Side-chain replacements in a minibinder against NlpE

The site on copper resistance protein NlpE from Uruburuella suis poses a mixed chemical problem. Its strands and loops place acidic and amide side chains beside aromatic and other nonpolar groups, so a partner must cover the greasy patches without leaving polar atoms unsatisfied.

Target sequence: MFKFPALAAACLLAACTAAPAATGAPQADIAQADMAAPAWAGTYAGTLPCADCEGIQIRLTLQPDLHYTLSQTYLRAGGNRSASVNGQFYWTDEGQTVQLDNYADARQFQIGPGFAQAFRLDGSPSGNDARYRLQKIH

Starting binder, 66 residues forming three helices: QSLYRIVRGLMRQLPGNAPPEVMRLIAELYRLIRKLAANGEADPEEIERLMEELKKAVEEFKAAAQ

All structures and binding effects here were computed, and none was measured. A script chose the replacements, and each variant was built on and compared with the template, the best design up to that point.

1. R8H/R12S was predicted to weaken binding greatly. In helix 1, R8 had rested against target D105, and R12 had formed a salt bridge with it. The variant could not be placed reliably on the target. Removing both positive charges near this carboxylate may have been responsible, but the replacements were not separated.

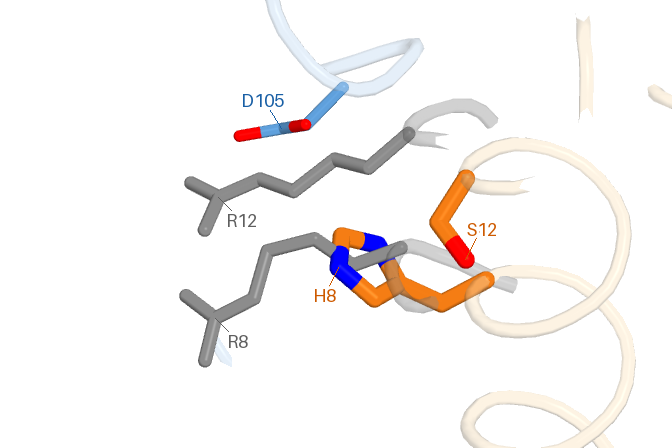
R8H/R12S near target D105, with old side chains gray, new ones orange and target residues blue. These views use one predicted model apiece and draw its polar contacts as dashes; some don't hold up in repeat predictions, and the text doesn't count them.

2. With A18H, computed binding went down sharply. A18, in the loop between helices 1 and 2, had lain against target N102 and hydrogen-bonded to it through the backbone. No dependable complex emerged with histidine, suggesting that the ring was too bulky for so close an approach.

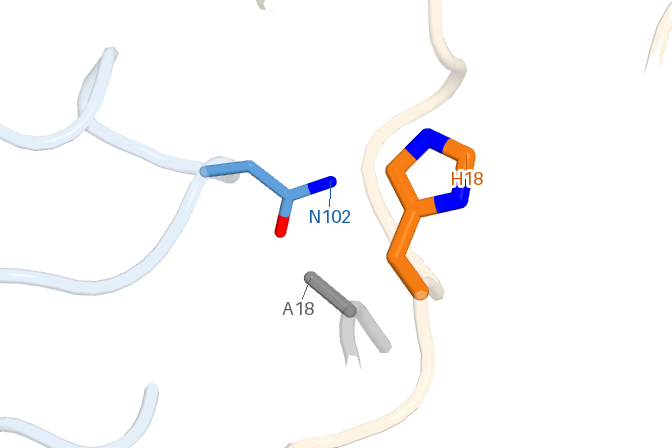
A18H beside target N102.

3. S2D/R8M/A18L/R31K was far inferior by the score, and its binding mode was uncertain. In the template, S2 had no lasting contact, R8 met target D105 and R31 only grazed target D93. Enlarging A18 against target N102 was a plausible cause, though the other three replacements could have contributed.

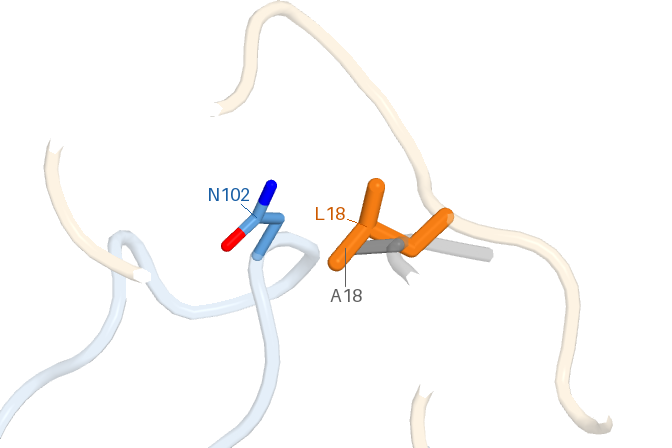
A18L beside target N102.

4. A37E/K55R was computed to be favorable and became the template. Neither position, in helices 2 and 3 respectively, touched the target consistently before or after. Elsewhere, Y4 gained contact with target S124 and M23 with target N102, while R8 left target D105. These indirect shifts did not clearly explain the gain.

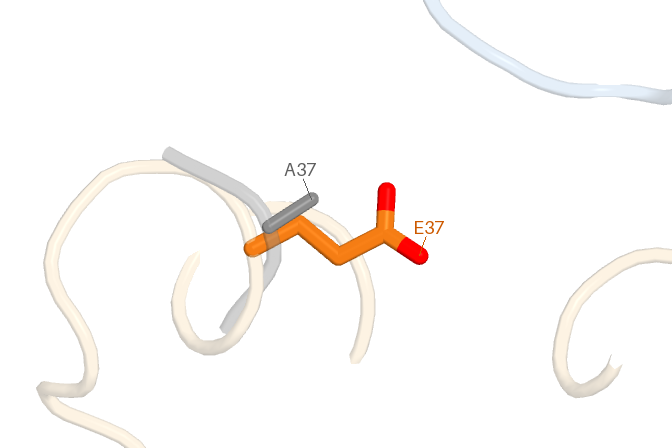
A37E, with no target residue close enough to be drawn.

5. P20A/R34F lowered computed binding. In helix 2, R34 had formed a salt bridge with target D93, hydrogen-bonded to target Q108 and lain against target F119 and P125. Phenylalanine, lacking charge and side-chain donors, kept only P125. A20 sat closer against target Y90 than proline had, and the binder loop's hydrogen bonds rearranged. The losses at position 34 seemed the likelier cause.

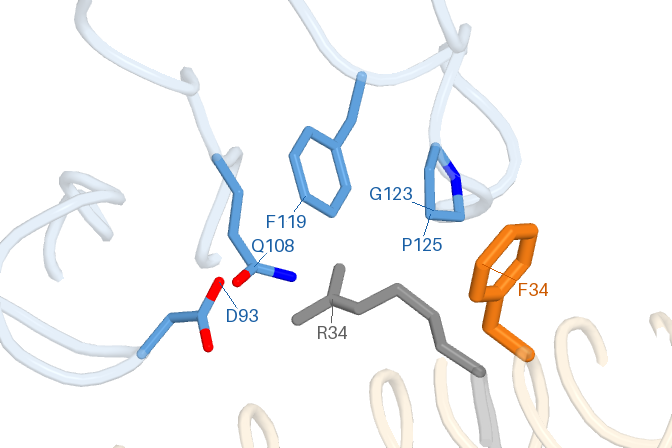
R34F among target D93, Q108, F119, G123 and P125.

6. R34K alone was computed to be strongly unfavorable. Lysine preserved the salt bridge with target D93 but lost target Q108, F119 and P125, and M23 slipped off target N102. Positive charge was apparently insufficient: arginine's longer reach and flat guanidinium group probably allowed it to hydrogen-bond and pack at once.

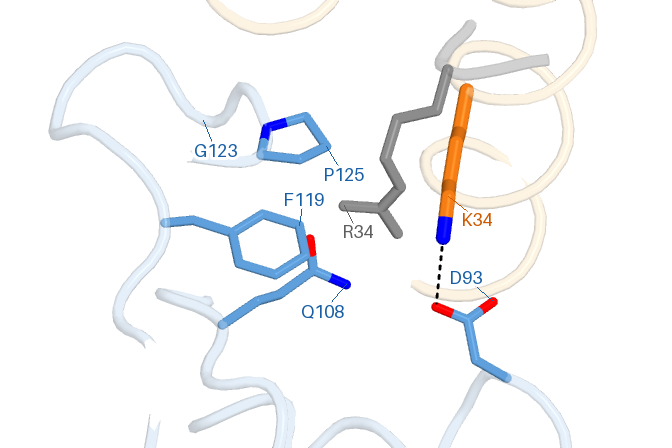
R34K among target D93, Q108, F119, G123 and P125.

7. For A27F/R34K, computed binding fell steeply, and no trustworthy placement was found. A27, in helix 2, had lightly touched target T92, Q99 and Q108. Phenylalanine may have crowded them, but R34K had been damaging by itself, so the ring's effect remained unknown.

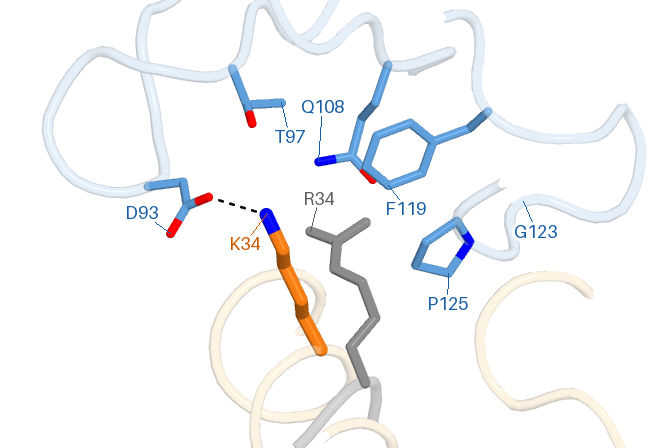
R34K with target D93, T97, Q108, F119, G123 and P125.

8. Y30P was predicted to weaken binding markedly. Tyrosine had packed against target Q108, whereas proline merely brushed target T92. The binder shifted, with Y4 moving from target G123 and S124 toward D93 and Q108. Proline cannot donate a helical backbone hydrogen bond, so distortion of helix 2 may have mattered as much as losing the ring.

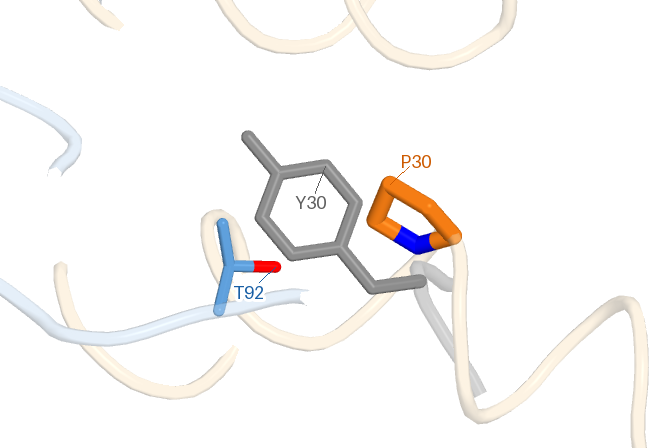
Y30P near target T92, with the old binder laid onto the new pose.

9. With N17P, computed binding went up, and this variant became the template. The loop asparagine had packed against target Y103 and made a backbone hydrogen bond to it. Proline kept only the packing, while R8 regained target D105. Proline's ring suits an aromatic neighbor, and its rigidity may have held the loop in a useful shape.

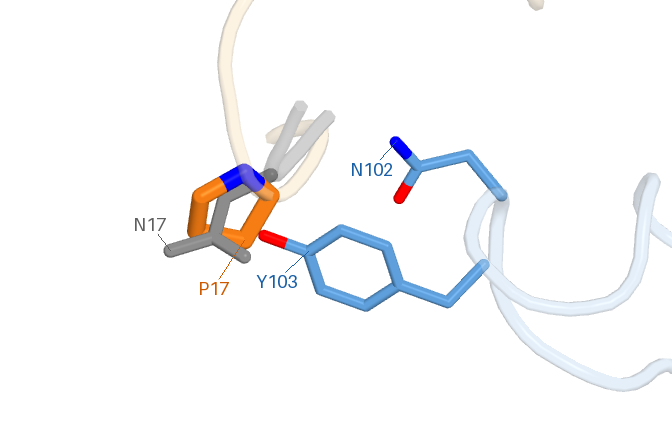
N17P beside target N102 and Y103.

10. R5E/R8L/M11I/E60A was superior by the score and was carried forward. In helix 1, L8 gave up arginine's hydrogen bond to the target L121 backbone but packed against target D105 and D122. I11 kept methionine's contacts with target N102, D105 and A106. R12 added packing on target D105, and Y4 lost target D122. E5 brought a like charge near that same aspartate, while position 60 stayed off the interface. Compact nonpolar side chains may have fitted better, but no single replacement could be credited.

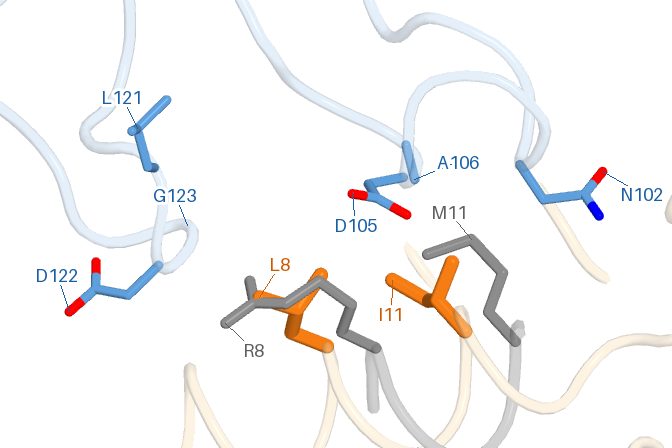
M11I and R8L with target N102, D105, A106, L121, D122 and G123.

11. L14W/G16E/P17W/A18Q drove computed binding far down. The original loop had held target N102 through packing by L14 and A18 and backbone hydrogen bonds from G16 and A18, with P17 against target Y103. Four larger side chains probably disrupted this fit, and the binder's position became uncertain.

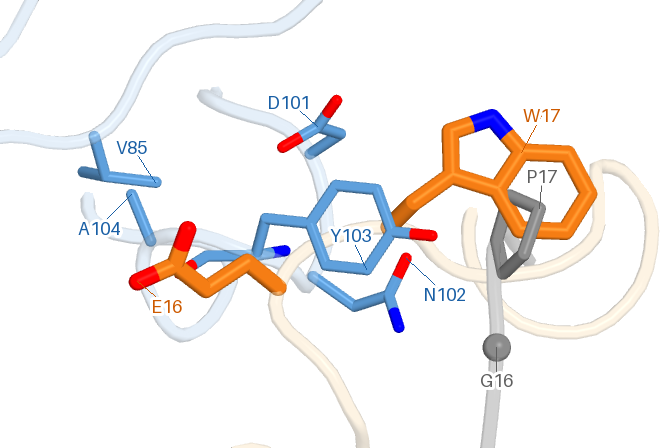
G16E and P17W near target V85, D101, N102, Y103 and A104, with the variant laid onto the earlier design's pose.

12. P20K left computed binding essentially unchanged, and the template stayed. At the start of helix 2, lysine lay against target Y90, which proline had only skimmed. The added contact brought no evident benefit.

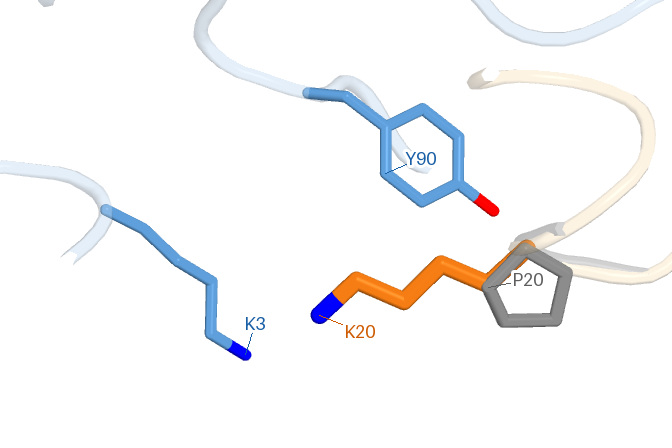
P20K near target K3 and Y90.

13. P20K/E21S was level with the template by the score and was not kept. K20 again met target Y90, and position 21 made no persistent contact. Y4 regained target D122, while R34 exchanged its salt bridge with target D93 for a hydrogen bond to the target G123 backbone. That salt bridge therefore appeared replaceable.

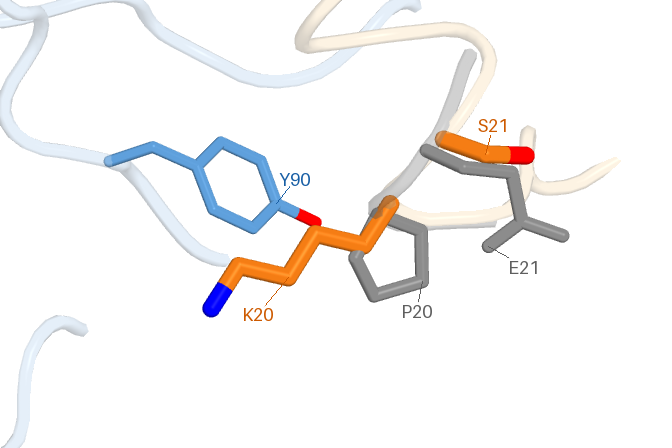
P20K/E21S near target Y90.

14. R31K was computed to be about neutral and was not adopted. Both side chains only grazed target D93 from helix 2. Unlike position 34, this peripheral position seemed to make little use of the guanidinium group.

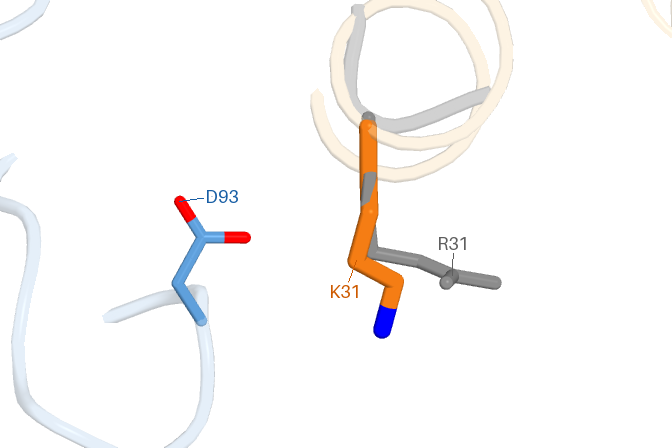
R31K near target D93.

15. A18N was predicted to weaken binding substantially. Asparagine still packed against target N102 and hydrogen-bonded to it, but alanine's backbone bond was gone. L14 gained a backbone bond to target N102, and M23 lost target A106. As with the other enlargements here, the extra bulk probably disturbed the loop's fit, even though this side chain found a polar partner.

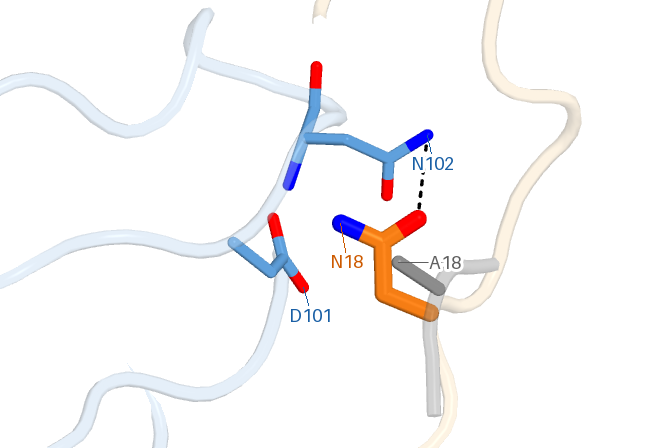
A18N beside target D101 and N102.

16. Y4A/L8Q/P20F/R31D was computed to be highly unfavorable, with no reliable bound arrangement. Y4 had covered target G123, S124 and P125, and L8 had met target D105 and D122. P20 and R31 had been marginal contacts. Reduced helix 1 packing, a bulky ring near target Y90 or a negative charge near target D93 could each have contributed.

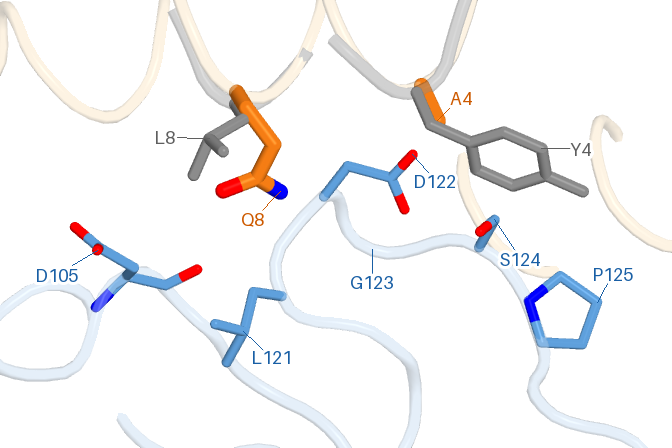
Y4A and L8Q near target D105, L121, D122, G123, S124 and P125, with the variant laid onto the earlier design's pose.

The best design was variant 10, which carried R5E/R8L/M11I/N17P/A37E/K55R/E60A. It was far superior to the starting binder by the score, and its interface was predicted with confidence.

Final binder: QSLYEIVLGLIRQLPGPAPPEVMRLIAELYRLIRKLEANGEADPEEIERLMEELRKAVEAFKAAAQ

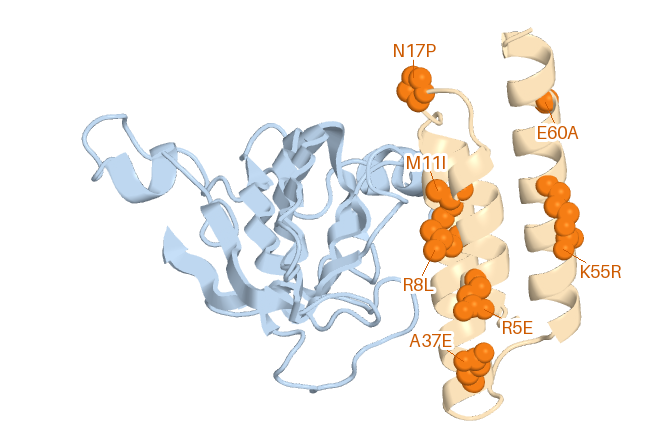
The final complex, with the target pale blue, the binder pale orange and side chains that differ from the start as orange spheres.

The predictions favored a compact binder loop against target N102 and Y103, with alanine at 18, proline at 17, and L14 and G16 retained. They also favored arginine at 34, able to reach target D93, Q108, F119 and P125 together. In helix 1, the preferred design had an aromatic Y4 over target G123 to P125, nonpolar L8 and I11 near target D105, and a positive R12 paired with that aspartate, although none was tested alone. M23, never replaced, supplied flexible nonpolar packing against target Y90, Q99, D101 and A106. Lysine was tolerated at peripheral positions 20 and 31. The changes to avoid, according to the predictions, were larger side chains at 18, proline in place of Y30, and replacements at 34 that preserved only arginine's charge or only part of its packing.